# A nanobody against a Pseudoroseomonas monooxygenase

The site on this antibiotic biosynthesis monooxygenase from Pseudoroseomonas mixes oil and charge. The target's Phe66, Ile75, Phe78 and Ile88 offer nonpolar surface, while Asp63, Lys72 and Asp79 lie among them. A binder has to cover the first group without burying the second unpaired.

Target sequence: MLHVIAEFTARPGQEEALRQALEEVLAPTRAEDGCHEYTLLGDAARPGHLILRETWRDDAALDAHFGQPHMKRLIARFDALLAAPPAIHRLRELG

Starting nanobody (VHH): QVQLQESGGGLVQAGGSLRLSCAASGTRFLFNAMGWYRQAPGKERELVASIFNNGSTNYADSVKGRFTISRDNAKNTVYLQMNSLKPEDTAVYYCAVGFAFGSFRPENALYWGQGTQVTVSS

Structures and binding outcomes alike are predictions from modelled interfaces, and none is measured. Numbering runs sequentially along each chain, with no antibody scheme. Each round changes the parent sequence, meaning the best design so far.

## CDR1 and the middle of CDR3

Round 1 makes Gly26→Pro and Arg28→Tyr in the binder's CDR1. Gly26 grazes the target's Asp79. Arg28, though near the like charge of target Arg11, forms a salt bridge with Asp79 and hydrogen bonds to the Asp79 and Leu82 backbone. Per the prediction, the pair appears to compromise binding severely. No reliable pose emerges. Tyrosine cannot replace the charge pairing, and proline may also strain the loop.

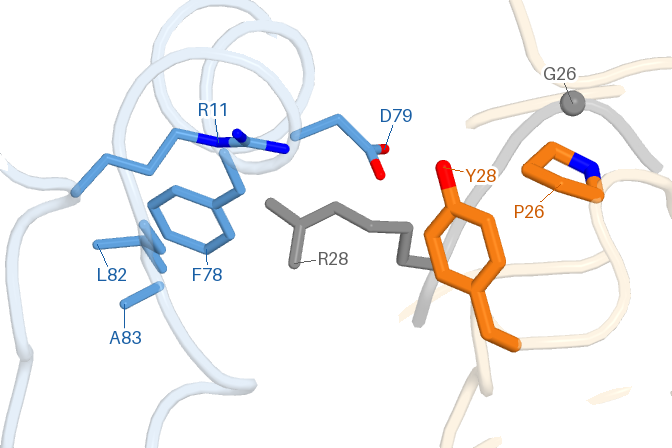
Arg28→Tyr and Gly26→Pro, laid onto the parent's pose near target Arg11, Asp79 and Leu82, with old side chains gray, new ones orange and target residues blue. Dashes in these pictures mark polar contacts in a single prediction; only those that persist from model to model count as bonds in the text.

Round 2 makes Phe101→Ile and Ser103→Leu in CDR3. Phe101 lies against the target's Leu62, Phe66, Ile88 and Arg90, and both binder residues hydrogen bond through their backbones to target Asp63. On this prediction, the changes would make binding much weaker. The model cannot place the binder with confidence. Isoleucine may fill the ring's space poorly, or leucine may crowd the aspartate.

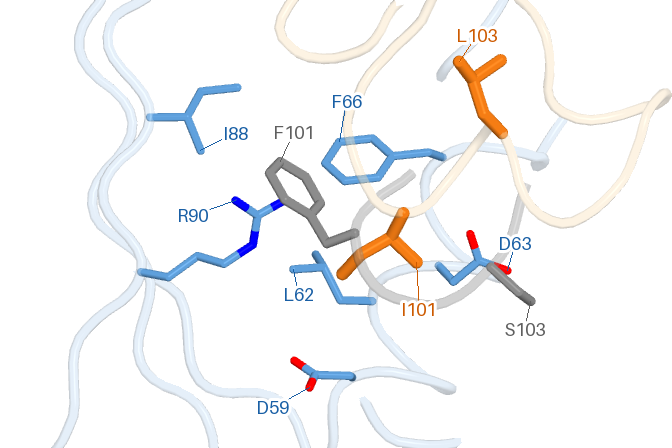
Phe101→Ile and Ser103→Leu beside target Leu62, Asp63, Phe66 and Ile88.

Round 3 pairs Phe101→His, at the same packing site, with Arg105→Phe, which replaces a residue lacking steady target contact. The computed result is a large regression from the parent sequence. The pose is again uncertain. Histidine is probably too polar for this patch, although the new phenylalanine could also be responsible.

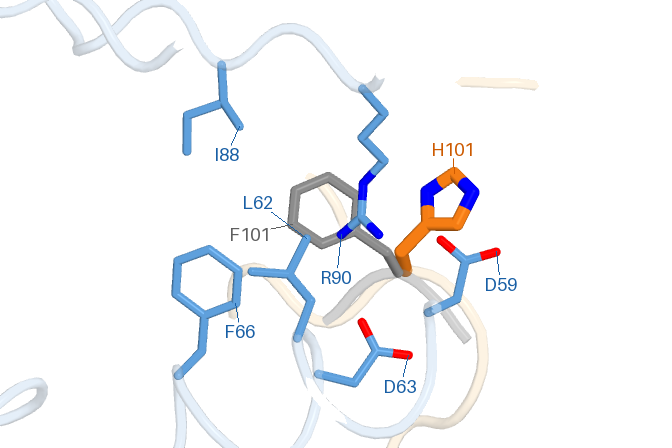
Phe101→His near target Leu62, Phe66, Ile88 and Arg90.

Round 4 combines Phe29→Tyr with Phe52→Thr and Thr57→Ala in CDR2. Phe29 rests on the target's Phe78, Asp79, Leu82, Ala84 and Pro85, while neither CDR2 residue makes lasting contact. In this variant, the binder's predicted hold is far weaker. Tyr29 keeps most of the packing and hydrogen bonds to the Leu82 backbone, so the contacts do not explain the loss.

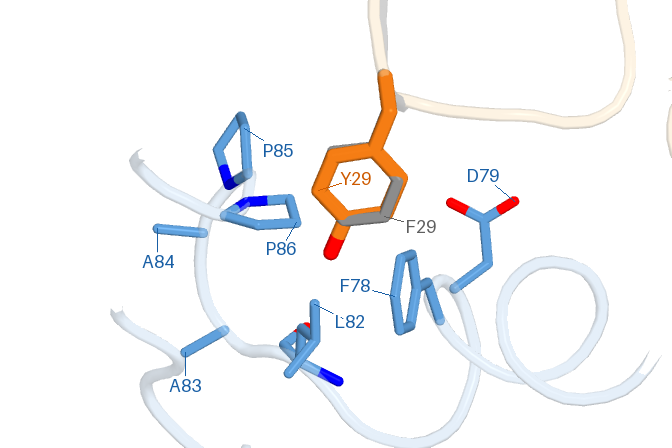
Phe29→Tyr against target Phe78, Asp79, Leu82, Ala84 and Pro85.

## The Lys72 flank and the Asp79 edge

Round 5 makes Glu107→Asp and Tyr111→Glu. The backbone of Glu107 hydrogen bonds to target Lys72, and Tyr111 brushes target Ala76. In the model, the pair appears to compromise binding. Asp107 only skims the target's Gly67 and Lys72, Glu111 finds no partner, and binder Asn108 loses its bond to the Asp63 backbone. This stretch of loop probably sits less snugly.

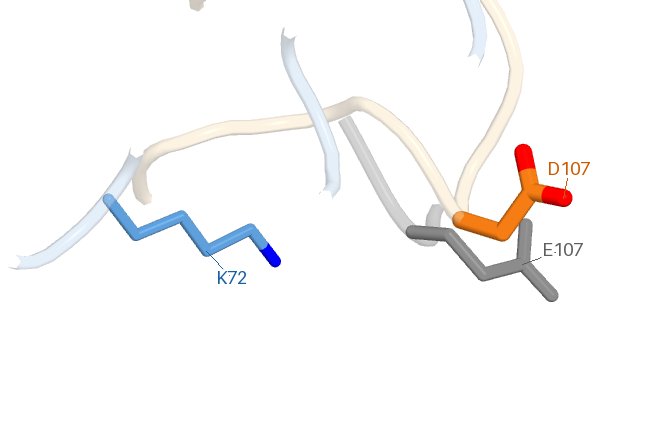
Glu107→Asp next to target Lys72.

Round 6 makes Arg28→Lys, Gly102→Ser and Tyr111→Lys. These touch, respectively, the target's Asp79 by salt bridge, Asp63 by backbone hydrogen bond, and Ala76 lightly. Together they would make predicted binding much weaker. No dependable pose results. Lysine keeps the charge at position 28 but may miss arginine's spread of hydrogen bonds, and the other changes could contribute.

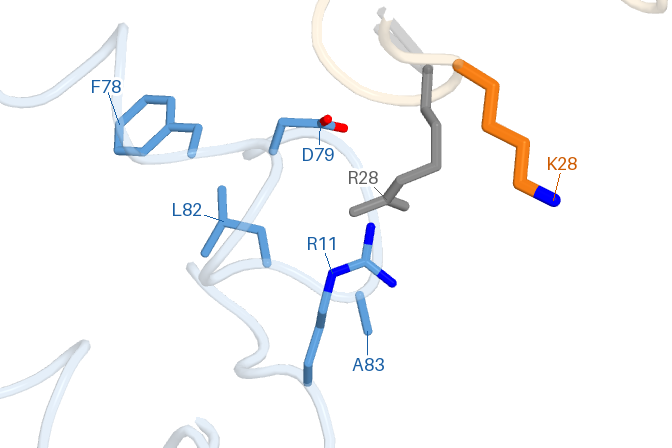
Arg28→Lys near target Arg11, Asp79 and Leu82.

Round 7 makes Phe29→Leu and Ala109→Val. Phe29 covers the target patch from Phe78 to Pro85, and the Ala109 backbone bonds to target Lys72. The computed result is an improvement on the parent sequence, and both changes carry forward. Leu29 packs only against Phe78, and Val109 keeps the backbone bond. The contacts leave this gain unexplained.

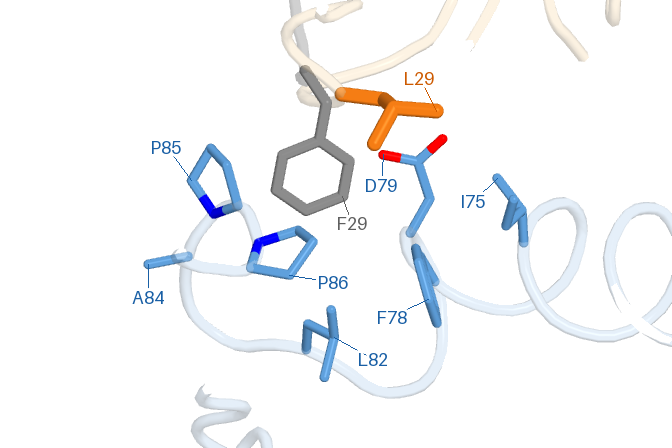
Phe29→Leu beside target Phe78, Asp79, Leu82 and Pro85.

## CDR3 along the target's helices

Round 8 makes Gly98→Val and Leu110→Asp. Gly98 has no steady target contact, while Leu110 leans on the target's Lys72 and Ile75. The variant's modelled hold is far weaker. Asp110 forms a salt bridge with Lys72 and still meets Ile75, but the pose shifts. Binder Phe99 leaves target Phe66, and binder Phe101 loses target Leu62 and Asp63. The new ion pair may not repay placing a carboxylate against nonpolar surface.

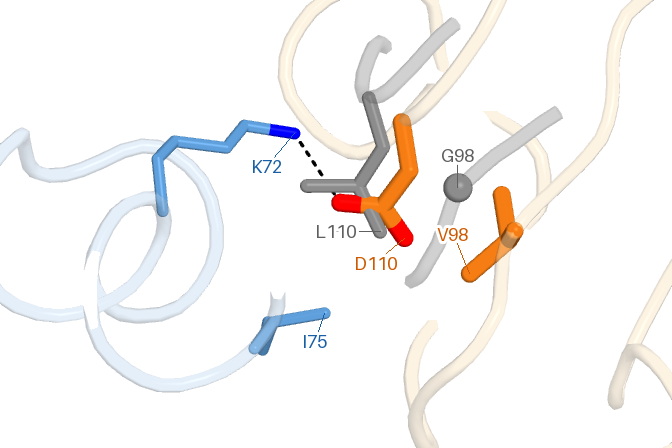
Leu110→Asp and Gly98→Val, with target Lys72 and Ile75.

Round 9 combines Gly98→Val with Gly102→Ala, where the glycine backbone bonds to target Asp63. Per the prediction, this pair appears to boost binding, and both changes join the parent sequence. Ala102 now packs against target Phe66, while Val98 has no steady contact. The pose shifts, bringing binder Phe31 onto the target's Phe78 and Asp79. Binder Arg28 gives up bonds to the target backbone but keeps its salt bridge. Added packing and a stiffer loop are both plausible causes. Val98's presence here also casts suspicion on Asp110 in round 8.

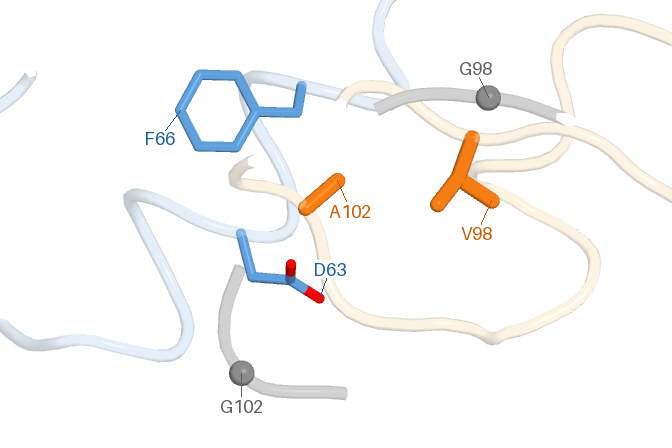
Gly102→Ala and Gly98→Val near target Asp63 and Phe66, with the old binder laid onto the new pose.

## Contacts around Asp79 and Phe66

Round 10 makes Arg28→Trp and Ala102→Asp, replacing residues that pair with target Asp79 and pack against target Phe66, respectively. On this prediction, binding would be much weaker. The model settles on no trustworthy pose. Removing the salt bridge could explain this, as could putting an acid beside Phe66 and near target Asp63.

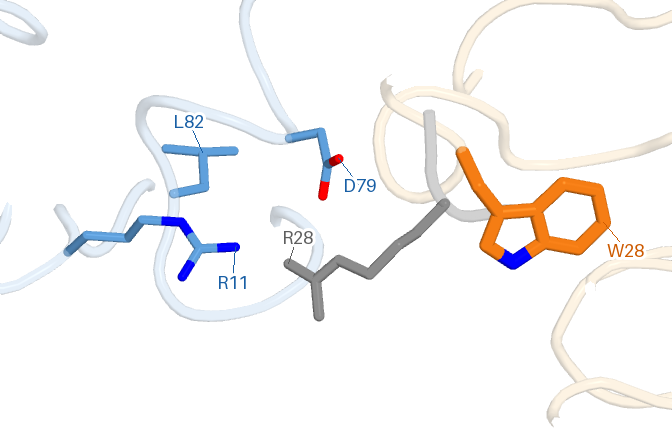
Arg28→Trp, laid onto the parent's pose near target Arg11, Asp79 and Leu82.

Round 11 makes Phe99→Leu, Ala102→Gly and Arg105→Asp. In the current pose, Phe99 spans the target's Phe66, Ile75, Phe78, Pro86 and Ile88. Ala102 touches Phe66, and Arg105 forms a salt bridge with target Asp63. The computed result is a steep regression from the parent sequence, with the binder's placement uncertain. Smaller side chains probably leave nonpolar surface uncovered, and Asp105 would turn attraction into repulsion.

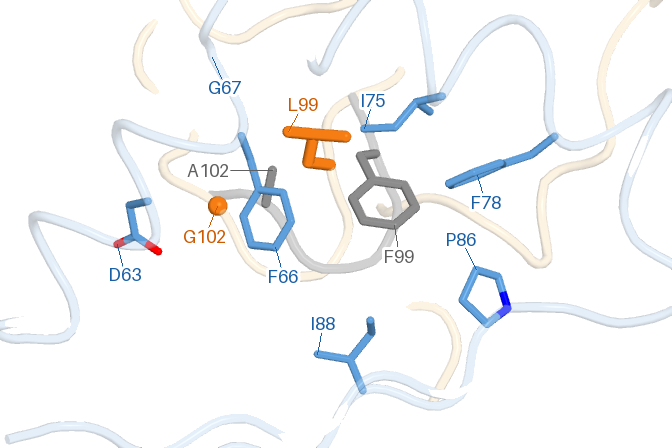
Phe99→Leu and Ala102→Gly among target Phe66, Ile75, Phe78 and Ile88.

Round 12 makes Phe101→Tyr and Asn108→Asp. Phe101 now packs against the target's Phe66 and Ile88, with a backbone bond to Arg90. Asn108 hydrogen bonds to target Asp63 and the Gly67 backbone. The variant's predicted hold is weaker. Tyr101 adds bonds to the target backbone at Pro86 and Ile88, but Asp108 loses the asparagine's bonds and binder Phe31 loses its packing. Aspartate cannot donate hydrogen bonds as the amide does, which may outweigh anything the tyrosine adds.

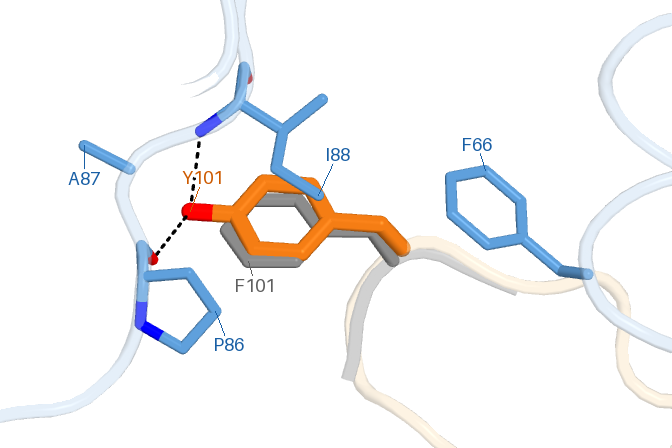
Phe101→Tyr beside target Phe66, Pro86, Ala87 and Ile88.

## Around Ile75 and the neighbouring strand

Round 13 makes Asn32→Tyr, Ser56→Asn and Tyr111→Trp. Asn32 grazes target Ile75, Tyr111 grazes target Ala76, and Ser56 has no steady contact. In the model, the trio appears to boost binding, and all are kept. Tyr32 packs against Ile75 and hydrogen bonds to its backbone, Trp111 settles on Ala76, and binder Leu30 reaches target Pro85. Asn56 stays out of contact. The larger rings probably fill gaps at the rim, though no change is tested alone.

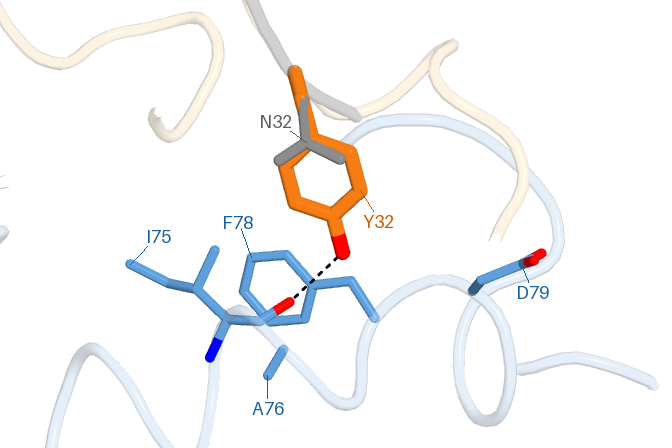
Asn32→Tyr near target Ile75, Ala76, Phe78 and Asp79.

Round 14 makes Leu30→Pro and Asn108→Leu. Leu30 rests on target Pro85, and Asn108 bonds to the target's Asp63 and Gly67. These changes would make predicted binding much weaker. Both new residues only skim the target, and binder Phe101 loses target Phe66. As with aspartate, leucine at 108 cannot donate the amide's hydrogen bonds, and proline may distort CDR1.

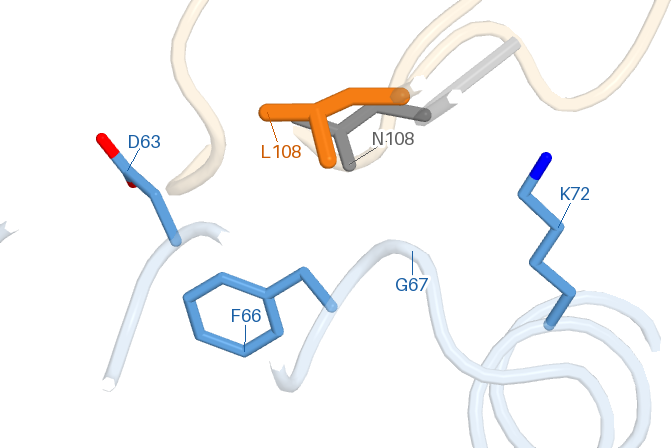
Asn108→Leu among target Asp63, Phe66, Gly67 and Lys72.

Round 15 makes Leu30→Val, at the contact with target Pro85, and Phe99→Trp, in the nonpolar patch around target Phe66 and Ile75. The computed result is a regression from the parent sequence. Val30 hardly reaches Pro85, and Trp99 loses target Pro86. Binder Tyr32 and Phe101 lose their packing on Ile75 and Phe66, respectively. Valine may be too short, and the indole may displace its neighbours.

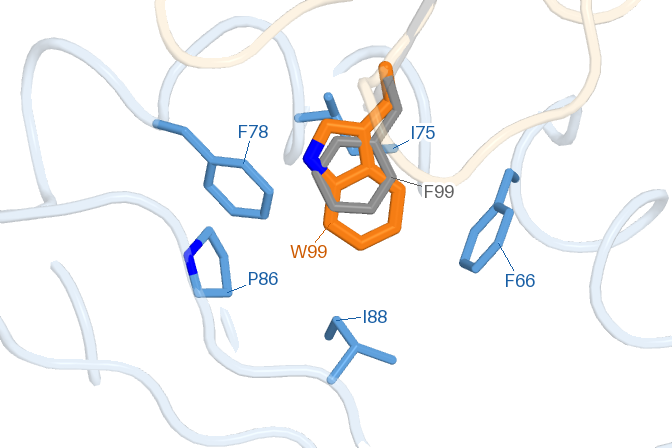
Phe99→Trp against target Phe66, Ile75, Phe78, Pro86 and Ile88.

Round 16 makes Phe101→Met and Val109→Ala. Phe101 contacts the target's Phe66, Ile88 and Arg90, and the Val109 backbone bonds to target Lys72. The variant's modelled hold is weaker. Both replacements keep those contacts, and binder Thr27 and Arg105 even gain hydrogen bonds, so the contacts offer no explanation.

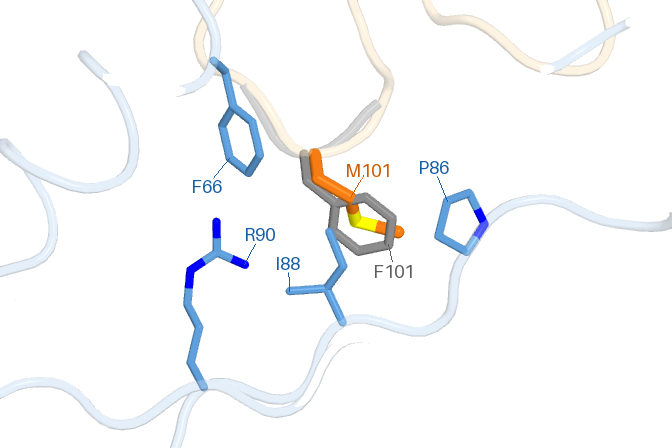
Phe101→Met near target Phe66, Ile88 and Arg90.

## What the target asks of a binder

The best design comes from round 13 and carries Phe29→Leu, Asn32→Tyr, Ser56→Asn, Gly98→Val, Gly102→Ala, Ala109→Val and Tyr111→Trp. It is predicted to bind far better than the starting nanobody, with a confidently modelled interface.

Final sequence: QVQLQESGGGLVQAGGSLRLSCAASGTRLLFYAMGWYRQAPGKERELVASIFNNGNTNYADSVKGRFTISRDNAKNTVYLQMNSLKPEDTAVYYCAVVFAFASFRPENVLWWGQGTQVTVSS

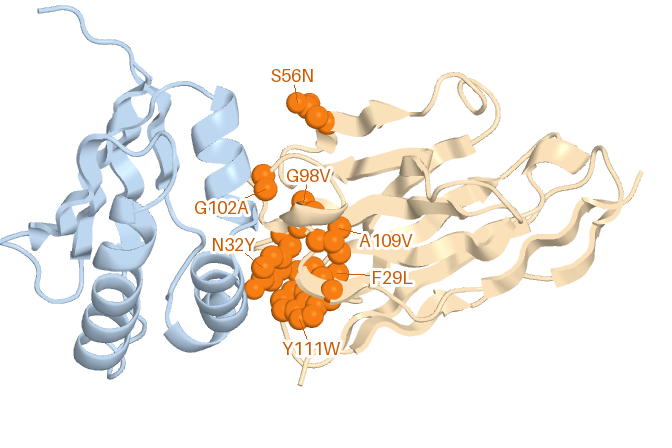
The final complex, with the target pale blue, the binder pale orange and side chains that differ from the start as orange spheres.

The predictions favor a nonpolar centre, with binder Phe99, Phe101 and the small Ala102 around target Phe66, and Leu110 against target Ile75 and Lys72. At the rim they favor hydrophobic or aromatic side chains: binder Leu30 on target Pro85, Phe31 on Phe78, Tyr32 on Ile75 and Trp111 on Ala76.

They also favor partners for the target's charges. Binder Arg28 pairs with Asp79, binder Ser103, Arg105 and Asn108 meet Asp63, and the binder backbone at 107 and 109 holds Lys72.

The models disfavor new acids in CDR3, prolines in CDR1, and replacing binder Arg28, Phe99, Phe101 or Asn108. Every round combines changes, so these preferences are inferences, and an added hydrogen bond or salt bridge does not by itself signal stronger predicted binding.